Side-chain substitutions in a minibinder against a Vibrio DUF3293 protein

The site on this DUF3293 domain-containing protein from Vibrio posed a mixed chemical problem. A binder had to cover aliphatic groups on a helix and tryptophan rings on a loop and a strand, while accommodating the acidic side chains and polar backbone around them. The starting design was a 76-residue minibinder that faced this surface with two helices. All structures and effects on binding described here were computed, and none was measured.

Target sequence: MKIDAQLWAAYADPYFRFQSPVKCRCFAIITAWNPASVWRSNEENNRNNRQLRQDIDHNYYVDVLVGDEIFSWAEESFAVEVSLQKAVELGRKFGQNAVYYAESEELFLVSCDENETKLALGKWQLRCR

Starting binder sequence: SAQEAITSFLREFRDAFRNLFANFNARADALGGDPAAKKAFTEQAAKEQEAFYEDFRRKFRELLRENGLGDLIDDN

Predicted complex (target, then binder):
């Protein structure tokens, strides 16, 4: 279903802290934390991310923290070398409203609903902290 | 301007959302290891979060009306 407009706008201002340099040109940023934007305990979120990691274990990926600029709120995520179509499939499997996708330097927020609305967010490197 | 009002509202929403989840985390940590208490709290947190979304959805609709953007509202 459609994401609340205020929630969508909040997702449109992400910041990233990569645990290591990203060595691929195109990648998705995906989490299994807080499915449907509903709070879950850290224990449940870590279990969900273990399942996501198993699904992407054969792909090149790096850990990335996604949150506000000072990471006062953040979700542990993966930057994974997959197609946009696969990224949306993974987002849907793990109940996510949206995923991020980088095409070279350009970052997009992509809804996981049937519309797959794609919002350009500029250069992802400018959002690294 | 309408743009400024929307930007300010979204900043308020992000701050409130962050504080809500921080509060849930603190309350969950305080429960210790009782699985029944944790399950009951997860259900309570979902209710509180739904009320939070409804409150901000209502405020956003009102903001849009106040700024001449009422045609964007789906009022069900």

In the starting model, the binder's first helix ran from target Gln6 and Leu7 past Trp73 to Trp39, and its second helix reached from target Glu43 and Trp39 back to Asp4 and Ala5. Each trial made one substitution in the reference, meaning the best binder so far, and was judged against it.

Trial 1. Changing phenylalanine 21 to valine, in the first helix, lowered predicted affinity. The phenyl ring had lain against target Asn34, Trp39 and Trp73, whereas the variant could not be placed reliably on the target. A short, branched side chain probably could not span those residues.

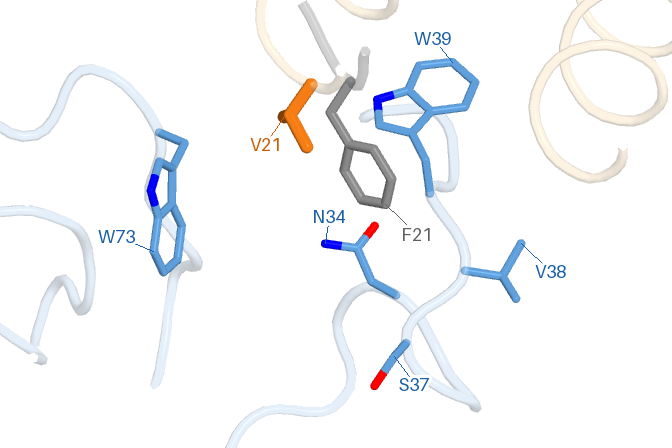
Phenylalanine 21 (gray) to valine (orange), with target Asn34, Ser37, Val38, Trp39 and Trp73 in blue. These views use one predicted model apiece and draw its polar contacts as dashes; some don't hold up in repeat predictions, and the text doesn't count them.

Trial 2. Alanine 45 to valine, in the second helix, left the prediction about level. Both residues rested against target Trp39, so the extra methyl groups seemed to be tolerated without adding anything useful. Alanine stayed.

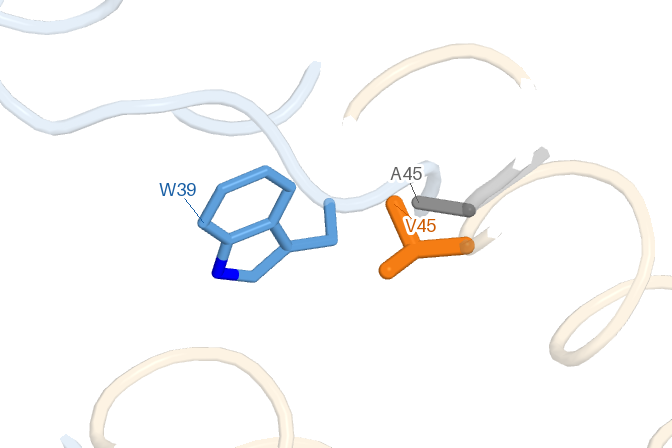
Alanine 45 to valine, beside target Trp39.

Trial 3. Phenylalanine 13 to asparagine, in the first helix, ranked lower than the reference. Phe13 had covered target Gln6 and Leu7, and no dependable arrangement of the complex emerged with asparagine. A small polar amide was presumably a poor partner for the leucine.

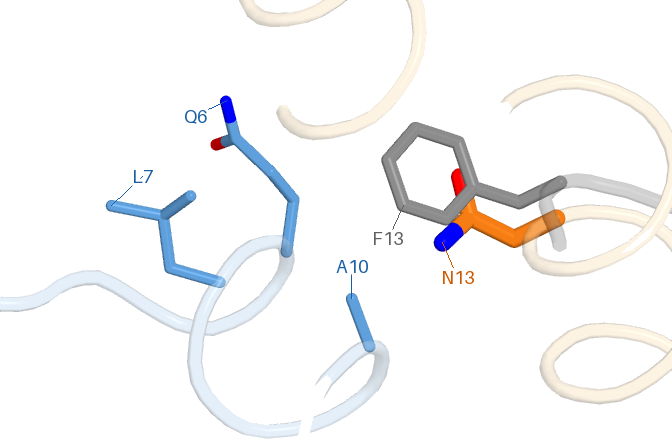
Phenylalanine 13 to asparagine, with target Gln6, Leu7 and Ala10.

Trial 4. The substitution of phenylalanine 41 to isoleucine, in the second helix, scored about the same as the reference and was not kept. The ring had leaned on target Trp39, while isoleucine made no lasting contact with the target. That particular ring contact therefore appeared dispensable.

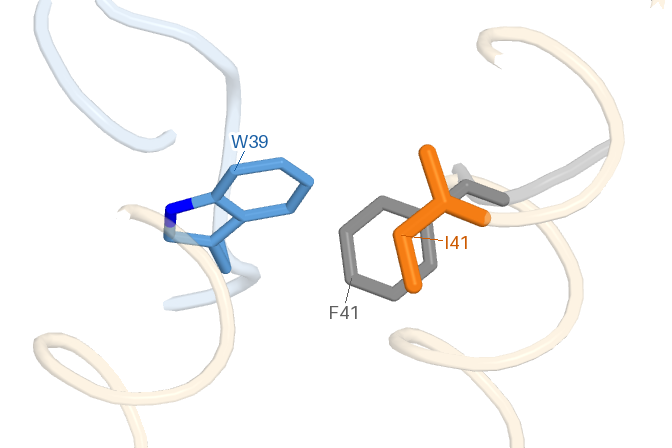
Phenylalanine 41 to isoleucine, shown with target Trp39.

Trial 5. With phenylalanine 13 changed to threonine, predicted affinity fell. The model no longer settled on a trustworthy binding geometry. Threonine probably offered too little nonpolar surface to replace the ring against target Gln6 and Leu7.

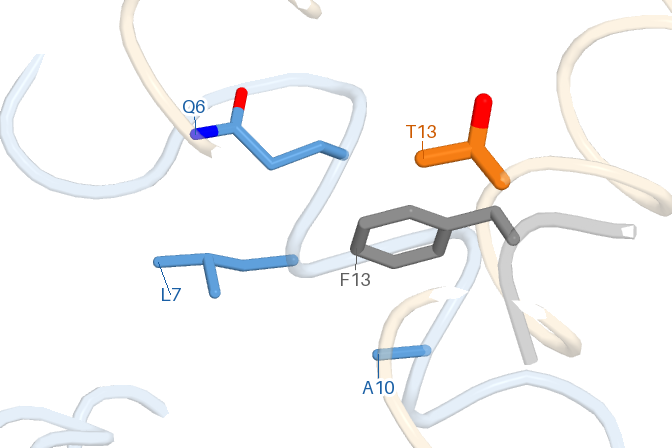
Phenylalanine 13 to threonine, near target Gln6, Leu7 and Ala10.

Trial 6. Alanine 45 to tyrosine came out far behind in the prediction. Alanine had sat directly against target Trp39, and with tyrosine the binder's placement became uncertain. Since valine had been tolerated, the likely explanation was a space that could hold a small side chain but not a phenol ring.

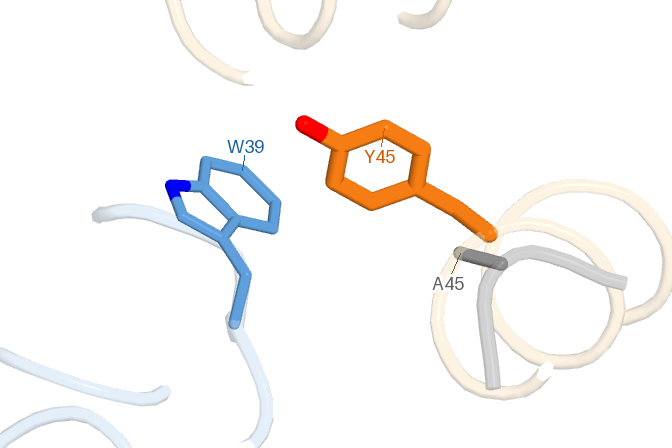
Alanine 45 to tyrosine, with target Trp39.

Trial 7. Alanine 28 to valine, in the first helix, made no appreciable difference to the ranking. Valine met target Trp39 as alanine had, apparently gaining nothing from its added bulk. The reference was unchanged.

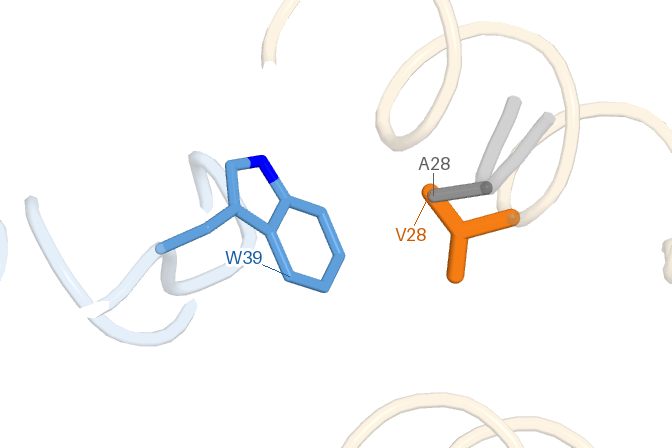
Alanine 28 to valine, next to target Trp39.

Trial 8. Predicted affinity held steady when phenylalanine 24, in the first helix, was changed to leucine. The contact with target Trp39 survived, suggesting that it did not require an aromatic partner. Phe24 was retained.

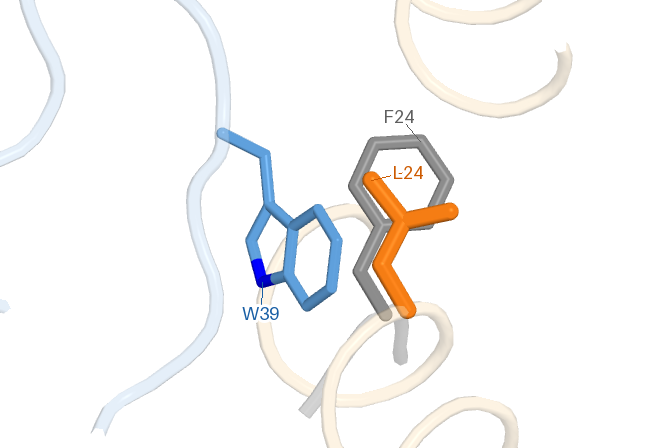
Phenylalanine 24 to leucine, beside target Trp39.

Trial 9. Phenylalanine 13 to proline scored below the reference. No convincing complex was obtained once the ring over target Gln6 and Leu7 was gone. Proline can also distort a helix, but the similar results with asparagine and threonine suggested that losing the ring was explanation enough.

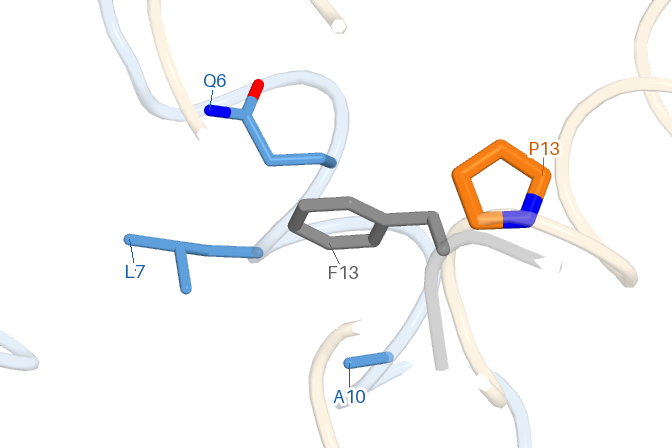
Phenylalanine 13 to proline, with target Gln6, Leu7 and Ala10.

Trial 10. Phenylalanine 24 to methionine ranked alongside the reference and was not adopted. Methionine lay against target Trp39, as phenylalanine and leucine had. Sizeable hydrophobic side chains of quite different shapes seemed to serve equally here.

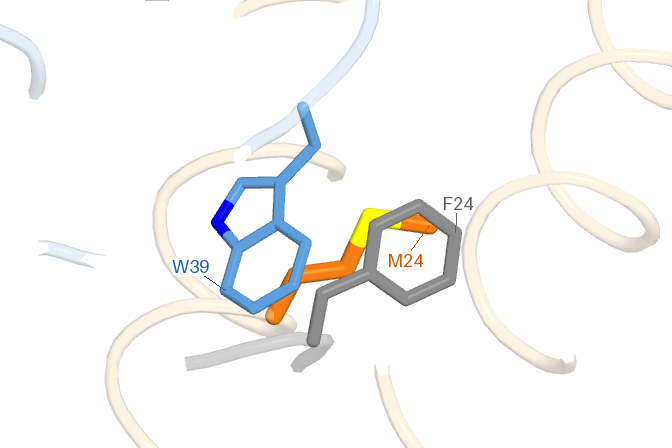
Phenylalanine 24 to methionine, near target Trp39.

Trial 11. Changing phenylalanine 60 to tyrosine, in the second helix, raised predicted affinity. Phenylalanine had contacted target Ala5, whereas tyrosine lay against Gln6. A ring with a polar tip may have suited the glutamine's surroundings better, although no hydrogen bond from the hydroxyl was seen. The Tyr60 design became the reference.

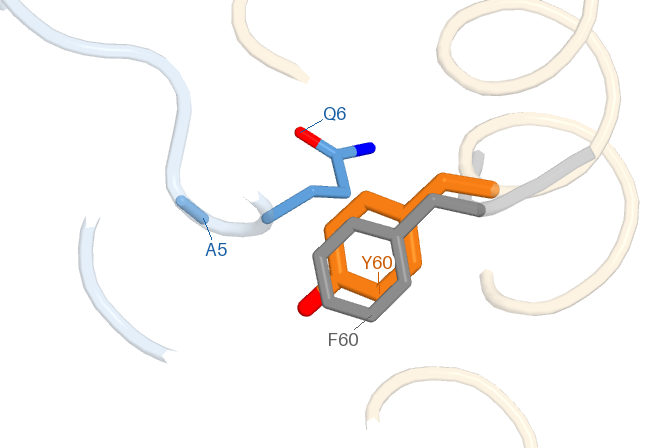
Phenylalanine 60 to tyrosine, with target Ala5 and Gln6.

Trial 12. Phenylalanine 13 to serine ranked far lower than the new reference. Serine kept none of the ring's hold on target Gln6 and Leu7, and the effect spread along the first helix: binder Leu10 lost target Gln6, and binder Phe17 lost target Trp73. A new contact between binder Phe56 and target Gln6 did not make up for this. Phe13 appeared to help seat its neighbours as well.

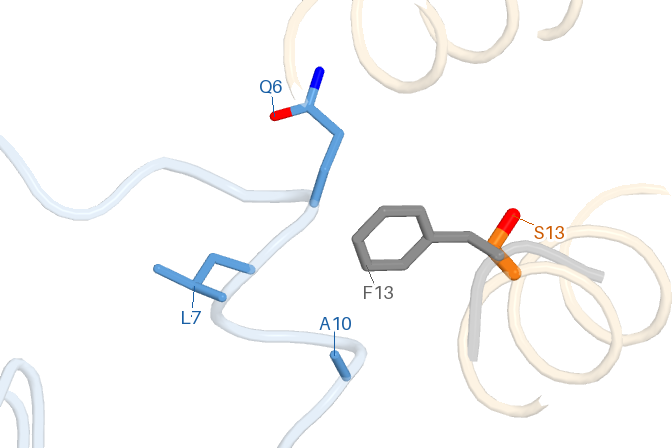
Phenylalanine 13 to serine, shown with target Gln6, Leu7 and Ala10.

Trial 13. Phenylalanine 21 to leucine came out behind in the prediction. Leucine still reached target Trp39 and Trp73 but no longer Asn34, and binder Arg18 lost its packing against Trp73. Together with the valine result, this implied that the position needed the breadth of the ring as well as its hydrophobicity.

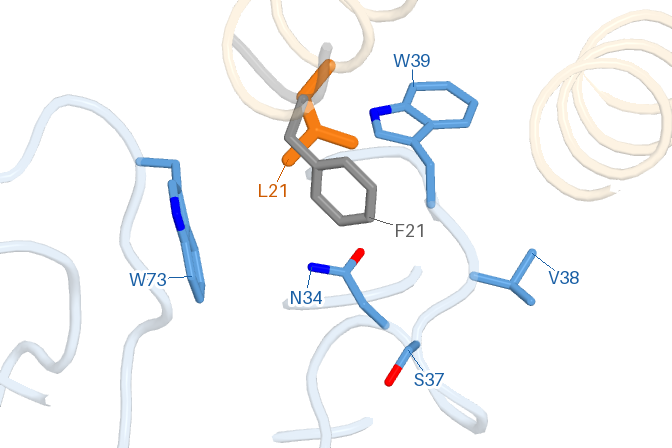
Phenylalanine 21 to leucine, among target Asn34, Ser37, Val38, Trp39 and Trp73.

Trial 14. Tyrosine 53 to methionine, in the second helix, scored far above the reference. Tyrosine had touched target Leu7 and hydrogen-bonded to the backbone of target Ser37. Methionine gave up that bond, kept Leu7 and added packing against target Asp4. Its flexible chain may have fitted this spot better, and the hydrogen bond may have been worth little after the cost of removing water from the hydroxyl. Met53 was carried forward with Tyr60.

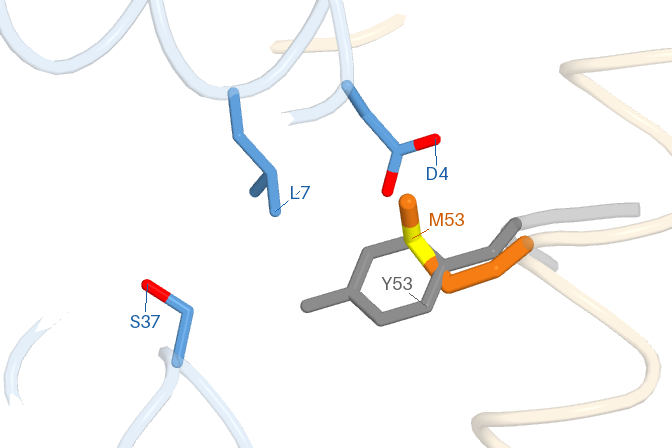
Tyrosine 53 to methionine, with target Asp4, Leu7 and Ser37.

Trial 15. Lysine 59 to arginine, in the second helix, left predicted affinity essentially unchanged. Neither side chain engaged the target consistently, and the positive charge was conserved, which probably explained the indifference. Lysine remained.

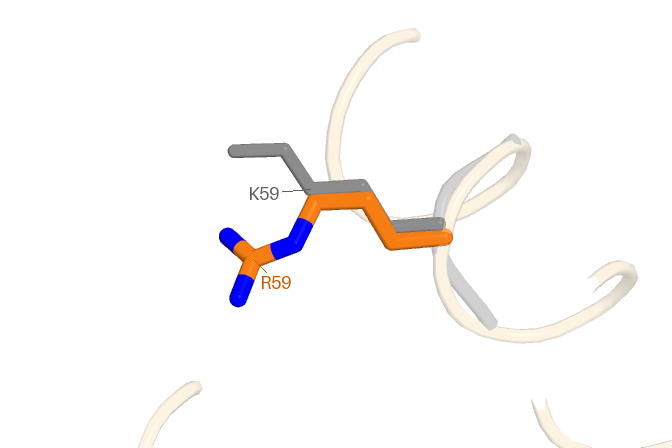
Lysine 59 to arginine, with no target residue near enough to be drawn.

Trial 16. When phenylalanine 41 was changed to valine, the design ranked lower. Valine only grazed target Trp39, where the ring had packed. The contacts did not explain this result, since isoleucine had lost that interaction without penalty in an earlier reference. Valine may have been too small to support the binder's own local packing.

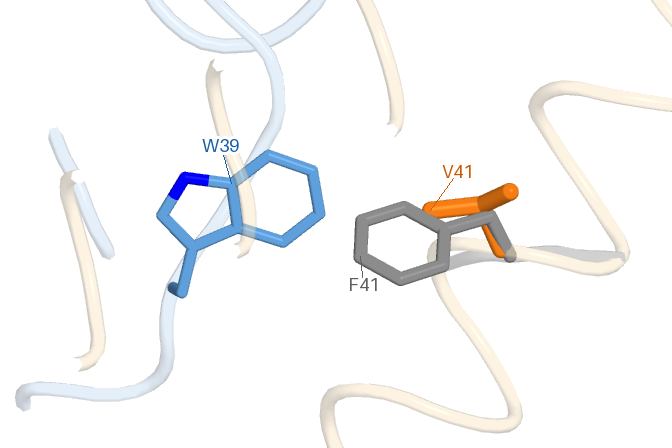
Phenylalanine 41 to valine, beside target Trp39.

Trial 17. Phenylalanine 24 to alanine brought a fall in predicted affinity. Alanine still contacted target Trp39, so no partner was lost outright. A methyl group presumably buried less surface than phenylalanine, leucine or methionine.

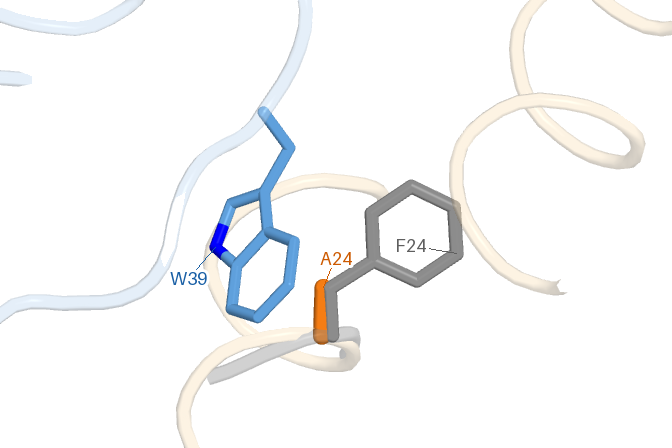
Phenylalanine 24 to alanine, with target Trp39.

Trial 18. Alanine 22 to leucine, in the first helix, came out ahead in the prediction. Alanine had made no persistent contact with the target, while leucine reached target Trp73. The gain probably came from covering more of the indole ring, next to binder Phe21. Leu22 was kept.

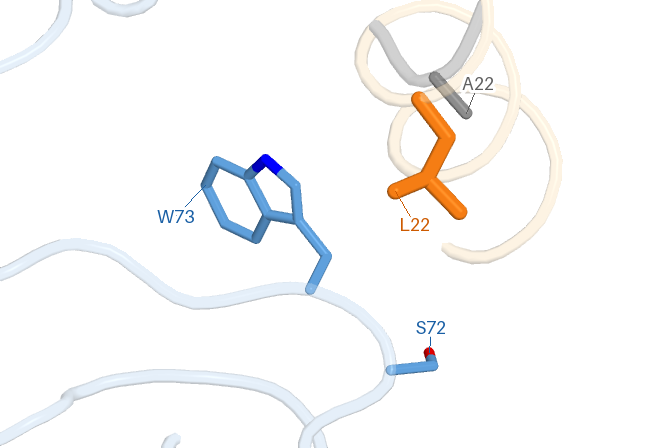
Alanine 22 to leucine, near target Ser72 and Trp73.

The best design overall combined Leu22, Met53 and Tyr60. It ranked far higher than the starting binder, and its interface was modelled with confidence.

Final binder sequence: SAQEAITSFLREFRDAFRNLFLNFNARADALGGDPAAKKAFTEQAAKEQEAFMEDFRRKYRELLRENGLGDLIDDN

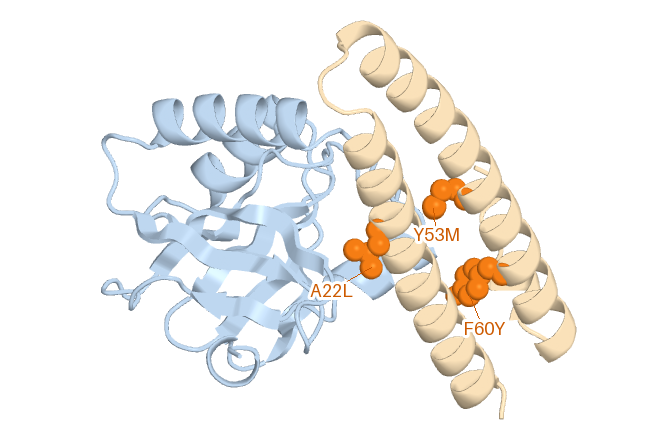
The whole final complex, with the target in pale blue, the binder in pale orange and the side chains that differ from the start as orange spheres.

Taken together, the predictions favored phenylalanine at binder position 13, over target Gln6 and Leu7, and at position 21, against target Asn34, Trp39 and Trp73. Every replacement tried at either position ranked lower. They also favored a flexible, nonpolar methionine at 53 against target Asp4 and Leu7, tyrosine at 60 against target Ala5 and Gln6, and leucine at 22 to reach target Trp73.

Around target Trp39, size seemed to matter more than aromaticity. Binder position 24 accepted phenylalanine, leucine or methionine, position 41 phenylalanine or isoleucine, and positions 28 and 45 alanine or valine.

The final model also had polar contacts that no trial tested. Binder Arg14, Arg18, Lys38 and Arg57 formed salt bridges with target Asp13, Asp68, Glu43 and Asp4, respectively. Binder Asn25 hydrogen-bonded to target Trp39, and binder Gln49 to the backbone of target Ser37 and Trp39.

The predictions argued against small polar residues or proline at binder position 13, smaller aliphatic residues at 21, shrinking 24 to alanine or 41 to valine, and a ring as bulky as tyrosine at 45. At position 53, they favored methionine's packing even at the price of a hydrogen bond.